Designing an antibody Fv against a bacterial death-on-curing family protein

How does an antibody grip a surface where oily and polar groups lie side by side? This site on a bacterial death-on-curing family protein mixes aliphatic and aromatic side chains with histidines, amides and charges, across helices and loops. A binder must cover the nonpolar parts while replacing the hydrogen bonds that buried polar groups would otherwise make with water. Every structure and outcome here is computed, and none is measured.

The target sequence: MNYIDIEFALKVHDMIIEKSGGMAGIKDQGQLESVLTHIQNDIYYPGFEDKLTHLIFSIIQFHMFIDGNKRTSISLGLYFMNLNHYTFADDDFILNMEDIVVGVAEGKITKLELKDLLTQLLK

The starting Fv: VH: QVQLVQSGAEVKKPGASVKVSCKAFGYSFLESVIHWVRQAPGQGLEWVGWIRIDNGDTNYAQKFQGRVTMTRDTSISTAYMELSRLRSDDTAVYYCARFGLSGYEKEIWGQGTMVTVSS VL: DIQMTQSPSSVSASVGDRVTIACRASESNSKFLNWYQQRPGKAPQLLIYAVSSLQSGVPSRFSGSGSGTDFTLTINSLQPEDFATYYCQQNHNNRLTFGGGTKLEIK

A model of the two together, with the target as the first chain:
Amino acid sequence: MNYIDIEFALKVHDMIIEKSGGMAGIKDQGQLESVLTHIQNDIYYPGFEDKLTHLIFSIIQFHMFIDGNKRTSISLGLYFMNLNHYTFADDDFILNMEDIVVGVAEGKITKLELKDLLTQLLK
Amino acid sequence: QVQLVQSGAEVKKPGASVKVSCKAFGYSFLESVIHWVRQAPGQGLEWVGWIRIDNGDTNYAQKFQGRVTMTRDTSISTAYMELSRLRSDDTAVYYCARFGLSGYEKEIWGQGTMVTVSS
Amino acid sequence: DIQMTQSPSSVSASVGDRVTIACRASESNSKFLNWYQQRPGKAPQLLIYAVSSLQSGVPSRFSGSGSGTDFTLTINSLQPEDFATYYCQQNHNNRLTFGGGTKLEIK
Repeated sequence: MNYIDIEFALKVHDMIIEKSGGMAGIKDQGQLESVLTHIQNDIYYPGFEDKLTHLIFSIIQFHMFIDGNKRTSISLGLYFMNLNHYTFADDDFILNMEDIVVGVAEGKITKLELKDLLTQLLK
Repeated sequence: QVQLVQSGAEVKKPGASVKVSCKAFGYSFLESVIHWVRQAPGQGLEWVGWIRIDNGDTNYAQKFQGRVTMTRDTSISTAYMELSRLRSDDTAVYYCARFGLSGYEKEIWGQGTMVTVSS
Repeated sequence: DIQMTQSPSSVSASVGDRVTIACRASESNSKFLNWYQQRPGKAPQLLIYAVSSLQSGVPSRFSGSGSGTDFTLTINSLQPEDFATYYCQQNHNNRLTFGGGTKLEIK
């Protein structure tokens, strides 16, 4: 299992803001470091889908970045999948996830529902 | 308010069983892992096991294999620990706990349940 | 299950002192080594997770370090509220083990 490091996660966000606009920066780097550490704990996150779900959900729900949380959650999710040999067309993942991350941000999609959706996409 | 509330103290005889409950309030119980930790009077902490609430998977310390059963009832947000074939050295305070998931989530411990095993 | 050996079993120190507590695991798993504080009559509280990361709300005078099988908790500038028993705890093969505890007493 290969994991995202904090420096790379911050670079991904910087690139998203550079291309799409919005305010750069992270509200609390400690929260992101905590998430990136805790997904490595197999007691709580035994499957890749558990780890991926927690990563995406936490970036959105804790508003880790000033802007671009939904886009960053998708991009880091895709990178995490690629690190672990889940090869999809990048555009297909982004397209499938656009409405899903909005639903998470609006409270219409629970963490368990997100996990079910991601599990289906990983098949 | 996020909290774990345990059932009351129990006095048991050797050979009996005890079932301690742990009711969760104020958070998504289904997405958690509940740990059980005990502490004999004047002694250190001893991990008993955990239960993953969403699917009921368990893992127990080797010392308790075959004597402990952890279950949950998601409809009432309650976890249970049952310890059978009790002996006097099982006398302890039994805690349930939800450990932090993201490092910034508050770790929550129940108030503890004293189980006394005496003849 | 692994064994966790803490030393010393007790330590007596003065307010303002630096205190170091050691924890040795019988097998290596350095990612998920935690430190807990337990005040008399209270449930334990997490201080340090993942070897060296401070739990939210924990004062910066607490720090953790170590790798492999050897880990330390350091308290800089000891305060009266730091009277407690301290436990290391490790996750190994998805089972947890606590150390035997170190009781910190003010001199």

Numbering runs sequentially along each chain and follows no antibody scheme. Each mutant is compared with the working design, the best so far, which at first is the starting Fv.

1. Q: What does heavy-chain F99L do in CDR-H3? A: It is computed to be neutral and is not kept. The phenylalanine only grazes target Y44, while the leucine makes a backbone hydrogen bond to it. That new bond brings no evident gain.

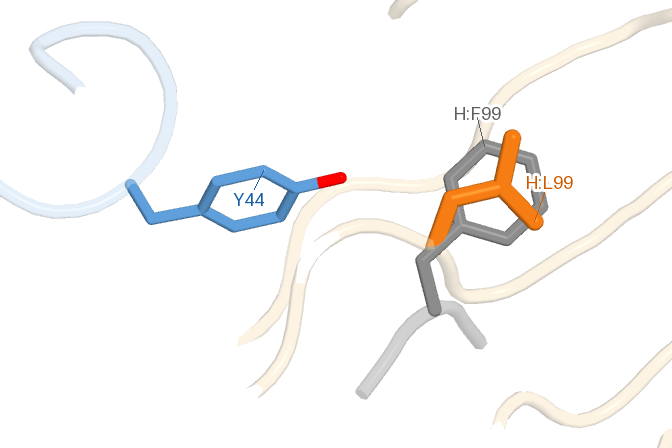
Heavy-chain F99L is shown beside target Y44, with the old side chain gray, the new one orange and the target blue. Here and below, any dashes link polar atoms that lie close in one sampled model; the text follows the consensus of the predictions, so the two can differ.

2. Q: What about heavy-chain Y104L, farther along that loop? A: It is predicted to impair binding greatly and is dropped. The tyrosine hydrogen-bonds to target D28 and lies against target G30 and Q31. With leucine, the Fv cannot be placed reliably, so we can only infer that the ring or its hydroxyl matters.

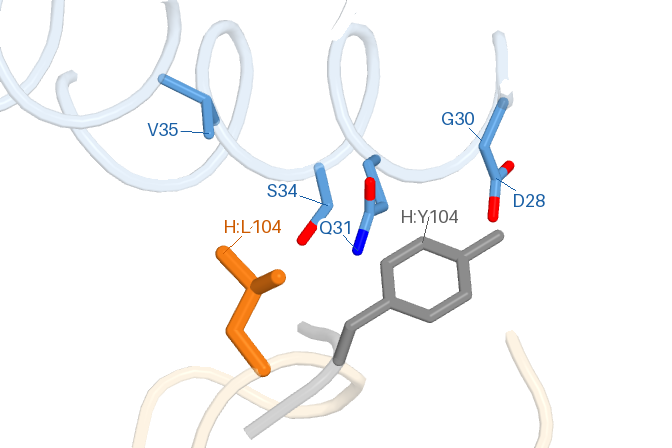
Heavy-chain Y104L is shown with target D28, G30, Q31, S34 and V35.

3. Q: How does light-chain N94L fare in CDR-L3? A: Predicted binding is about the same, so asparagine stays. Both side chains rest on target D42 and I43, suggesting that this contact needs no amide. Heavy-chain L101 also gains contact with target H38.

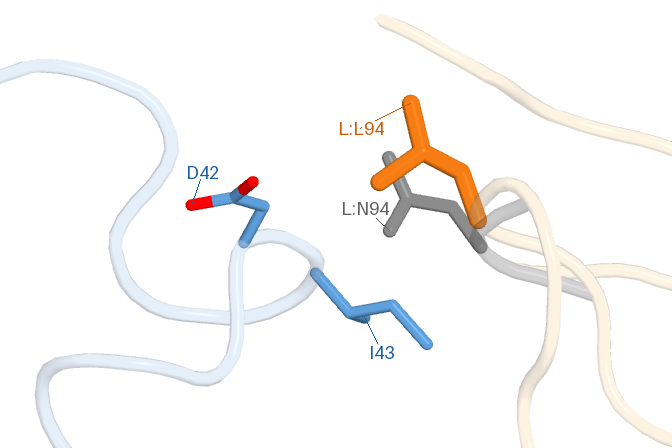
Light-chain N94L is shown beside target D42 and I43.

4. Q: What happens with heavy-chain S102G/Y104F and light-chain N91E? A: This mutant is computed to be strongly favorable and becomes the working design. Without its hydroxyl, the heavy-chain 104 ring trades target D28, G30 and Q31 for target S34, V35, H54 and F62, a more hydrophobic setting that plausibly suits phenylalanine. Heavy-chain S102 skims target S34 and H38, and the glycine skims only the former. Light-chain E91 keeps the asparagine's hydrogen bond to target N41 and contact with target I43, while light-chain N94 loses target D42. The ring's move is an attractive explanation, but no substitution is tested alone.

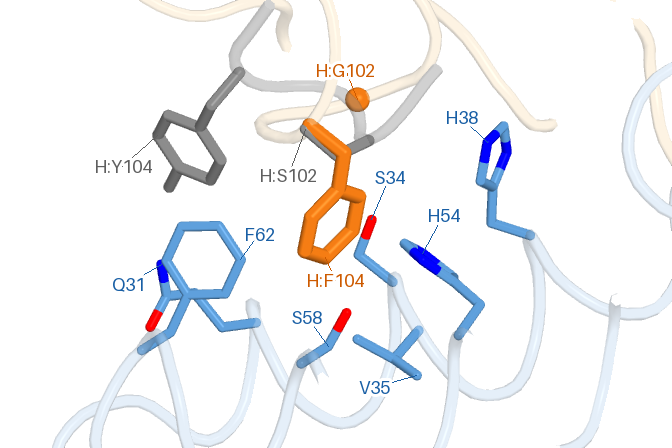
Heavy-chain S102G/Y104F is shown near target S34, V35, H38, H54 and F62, with the old binder laid onto the new pose.

5. Q: What follows from heavy-chain D54Y in CDR-H2? A: It is predicted to improve binding and is carried forward. The aspartate has no lasting partner, whereas tyrosine reaches target L112, probably because a large ring offers leucine a nonpolar face. Heavy-chain L30 also meets target L112, and the backbone of heavy-chain G102 gains a hydrogen bond to target H38.

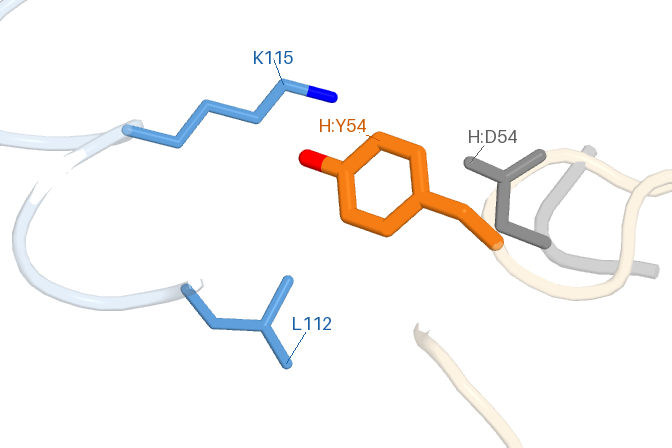
Heavy-chain D54Y is shown with target L112 and K115.

6. Q: How does heavy-chain Y54D/F104Y behave alongside light-chain N94Y? A: It is expected to be a much weaker binder and is set aside. Heavy-chain D54 gives up target L112 and merely brushes target K115. Heavy-chain F104, by now nestled among target Q31, S34, V35, H54, F62 and M64, retains only V35 and F62 as tyrosine, perhaps because a hydroxyl is costly to bury. Light-chain 94 shifts from target I43 to D42. Heavy-chain R52 also loses its bond to the target D42 backbone, and the blame cannot be apportioned.

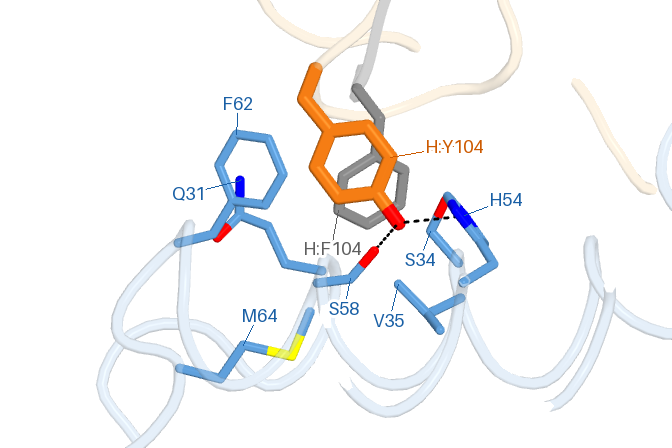
Heavy-chain F104Y is shown among target Q31, S34, V35, H54, F62 and M64.

7. Q: What does heavy-chain F99L do in the present background? A: Again the calculation finds little difference, and it is not adopted. A glancing touch on target Y44 becomes a backbone hydrogen bond, and heavy-chain L101 gains target N41. However, heavy-chain G102 loses its backbone bonds to target S34 and H38, and heavy-chain F104 loses target S34. Gains and losses may cancel.

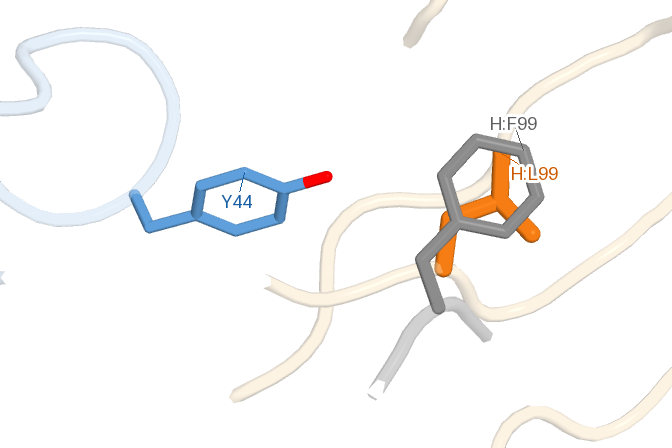
Heavy-chain F99L is shown next to target Y44.

8. Q: What of heavy-chain E31Y/G102N with light-chain F32Y/Y49T? A: The calculation strongly disfavors it, and the working design stands. In CDR-H1, heavy-chain Y31 keeps the glutamate's contact with target L112, bonds to its backbone and adds target K111, but heavy-chain L30 loses that leucine. Heavy-chain N102 bonds to and lies against target H38, without glycine's bond to target S34. Light-chain Y32 keeps target N41 but loses T37 and Q40, and the short light-chain T49 lacks the framework tyrosine's contact with target H38. The losses along this helix may outweigh the additions.

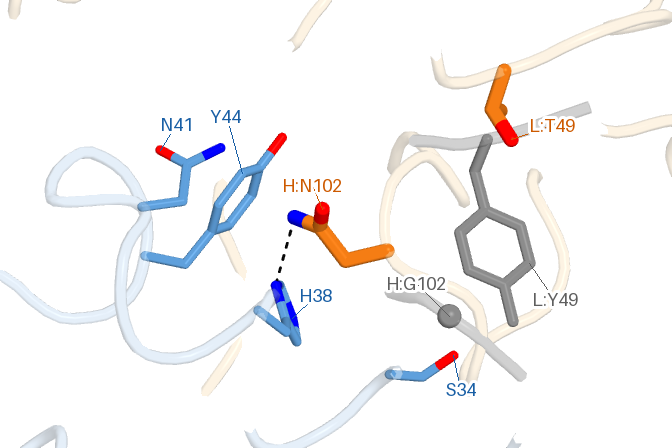
Heavy-chain G102N and light-chain Y49T are shown with target S34, H38, N41 and Y44.

9. Q: How does light-chain N93G turn out in CDR-L3? A: Binding is predicted to be essentially unchanged, and asparagine remains. Neither residue holds a contact with the target, which probably explains the indifference.

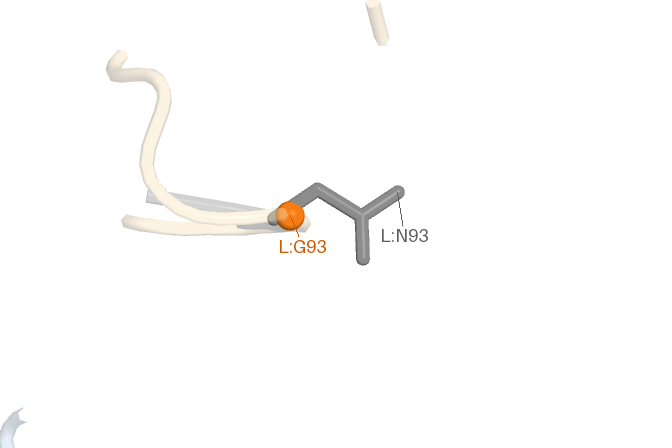
Light-chain N93G is shown with no target residue near enough to draw.

10. Q: What comes of heavy-chain L30S/R52T/G102L with light-chain E91A? A: It is computed to be highly unfavorable and is discarded. In the working design, heavy-chain L30 touches target L112, heavy-chain R52 bonds to the backbone of target D42 and I43, heavy-chain G102 bonds to target S34 and H38, and light-chain E91 bonds to target N41. Threonine lacks arginine's reach, and alanine has no polar side chain. Still, the mutant yields no trustworthy complex, so the cause remains uncertain.

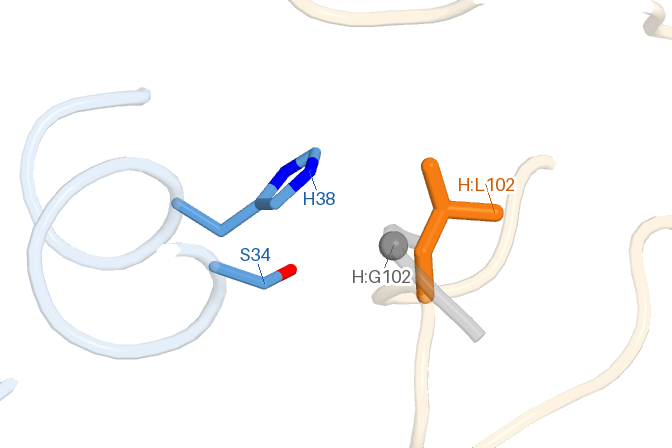
Heavy-chain G102L is shown by target S34 and H38, with the mutant laid onto the earlier design's pose.

11. Q: And heavy-chain Y54T/G102R with light-chain E91D? A: This set is predicted to impair binding severely and is not kept. Heavy-chain T54 loses target L112, and heavy-chain R102 keeps the backbone bond to target S34 but not H38. Light-chain D91 preserves the contacts with target N41 and I43. Elsewhere, heavy-chain V33 loses target I43, heavy-chain F104 loses target S34, and heavy-chain L101 exchanges target Y44 for H54, suggesting a widespread disturbance.

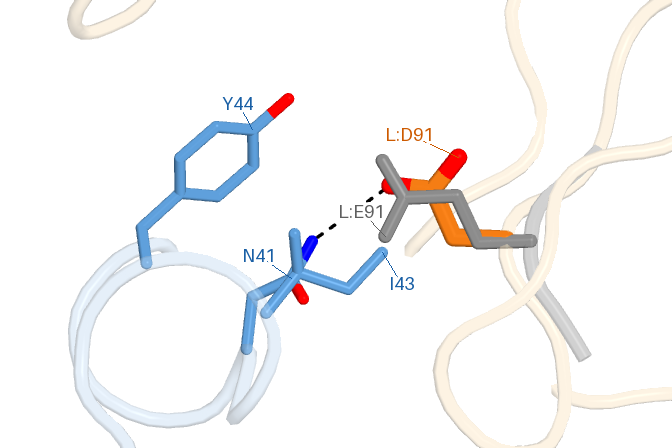
Light-chain E91D is shown with target N41, I43 and Y44.

12. Q: What is the effect of heavy-chain W50F in CDR-H2? A: The mutant is expected to be a weaker binder, so tryptophan stays. Either ring meets target I43, but heavy-chain V33 now loses that residue, while light-chain Y49 gains a hydrogen bond to target S34. The broader tryptophan probably encloses the isoleucine more fully.

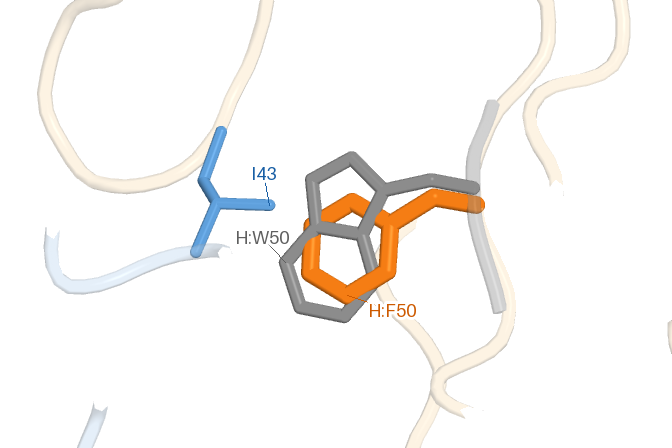
Heavy-chain W50F is shown beside target I43.

13. Q: How does heavy-chain Y54N/L101P/G102K fare with light-chain N94Q? A: It is disfavored by the calculation and left behind. Heavy-chain P101 adds target Y45 to Y44, and light-chain Q94 adds target D42 to I43. Against that, heavy-chain N54 and L30 both lack contact with target L112, and heavy-chain K102 keeps the backbone bond to target H38 but not S34. Heavy-chain F104 swaps target Q31 and M64 for H38. Lost nonpolar contact is one plausible cost.

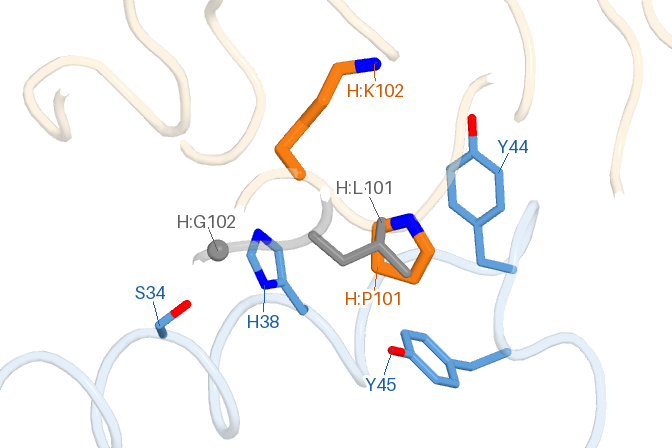
Heavy-chain L101P/G102K is shown with target S34, H38, Y44 and Y45.

14. Q: What happens with heavy-chain R52M/F104L and light-chain K31R/F32Y? A: The combination is computed to be very unfavorable and is dropped. No dependable bound arrangement emerges. Methionine cannot reproduce arginine's bonds to the target backbone, and in CDR-L1 the replaced light-chain K31 and F32 cover target T37, Q40 and N41 between them. Leucine at heavy-chain 104 echoes mutant 2, which makes the missing ring a suspect without isolating it.

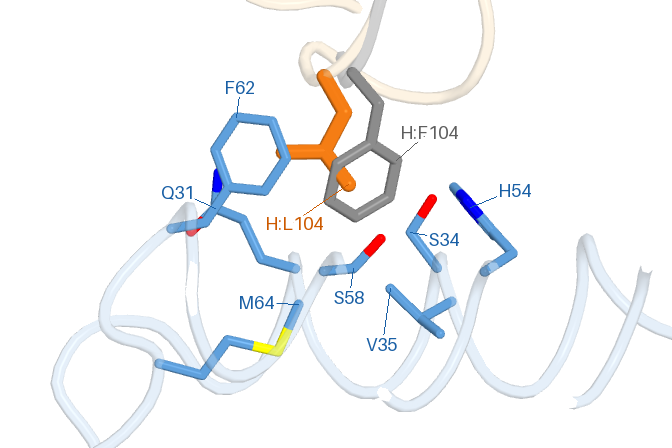
Heavy-chain F104L is shown among target Q31, S34, V35, H54, F62 and M64, with the mutant laid onto the earlier design's pose.

15. Q: What does heavy-chain W50I do? A: It is expected to give a far weaker binder and is not adopted. Tryptophan covers target I43, whereas the isoleucine mutant has no reliable placement. Together with mutant 12, this suggests that hydrophobicity alone is insufficient and that a broad aromatic face matters.

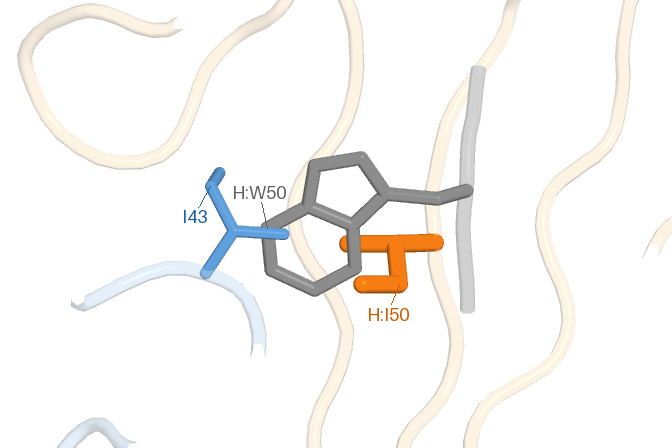
Heavy-chain W50I is shown next to target I43.

16. Q: What about heavy-chain F99L/G102E with light-chain N94L/L96V? A: It is predicted to improve binding and becomes the working design. Where glycine offers only backbone bonds to target S34 and H38, heavy-chain E102 hydrogen-bonds to target S34, H38, H54 and the V35 backbone, while lying along that helix. A carboxylate plausibly suits this cluster of hydrogen-bond donors. Light-chain L94 adds target D42 to I43, heavy-chain 99 and light-chain 96 still only graze target Y44 and I43 respectively, and heavy-chain L101 loses target Y44. Heavy-chain F99L and light-chain N94L are neutral alone in earlier backgrounds, which points toward the glutamate without proving its role.

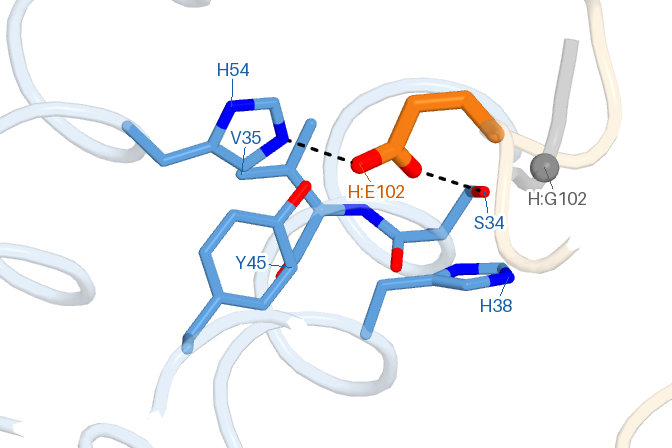
Heavy-chain G102E is shown with target S34, V35, H38, Y45 and H54.

Mutant 16 is the best design overall and is expected to be a much stronger binder than the start, with a confidently predicted interface. It carries heavy-chain D54Y/F99L/S102E/Y104F and light-chain N91E/N94L/L96V.

Its sequence: VH: QVQLVQSGAEVKKPGASVKVSCKAFGYSFLESVIHWVRQAPGQGLEWVGWIRIYNGDTNYAQKFQGRVTMTRDTSISTAYMELSRLRSDDTAVYYCARLGLEGFEKEIWGQGTMVTVSS VL: DIQMTQSPSSVSASVGDRVTIACRASESNSKFLNWYQQRPGKAPQLLIYAVSSLQSGVPSRFSGSGSGTDFTLTINSLQPEDFATYYCQQEHNLRVTFGGGTKLEIK

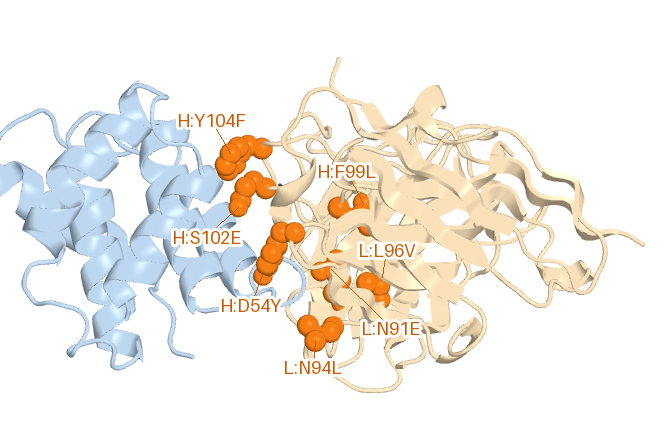
The whole final complex is shown with the target pale blue, the binder pale orange and the side chains that differ from the start as orange spheres.

So what does this target want? In CDR-H3, the predictions favor designs with phenylalanine at heavy-chain 104, against target V35 and F62, and glutamate at heavy-chain 102, among target S34, H38 and H54, although both arrive with other substitutions. Single substitutions support tryptophan at heavy-chain 50, over target I43, and tyrosine over aspartate at heavy-chain 54. That tyrosine is not among the final model's steady contacts, where heavy-chain L30 and E31 cover target L112.

The favored design also keeps polar partners: heavy-chain R52 for the backbone of target D42 and I43, heavy-chain H35 for target Y44, light-chain K31 for target Q40 and light-chain E91 for target N41. The rings of light-chain F32 and Y49 lie along the target helix, while heavy-chain 99 and light-chain 93 and 94 tolerate the single substitutions tried.

The predictions argue against shrinking heavy-chain W50 or putting leucine at heavy-chain 104. More tentatively, since the evidence comes from combined substitutions, they disfavor restoring the hydroxyl at heavy-chain 104, replacing heavy-chain R52, using tyrosine at light-chain 32, and placing asparagine, leucine or a positive charge at heavy-chain 102.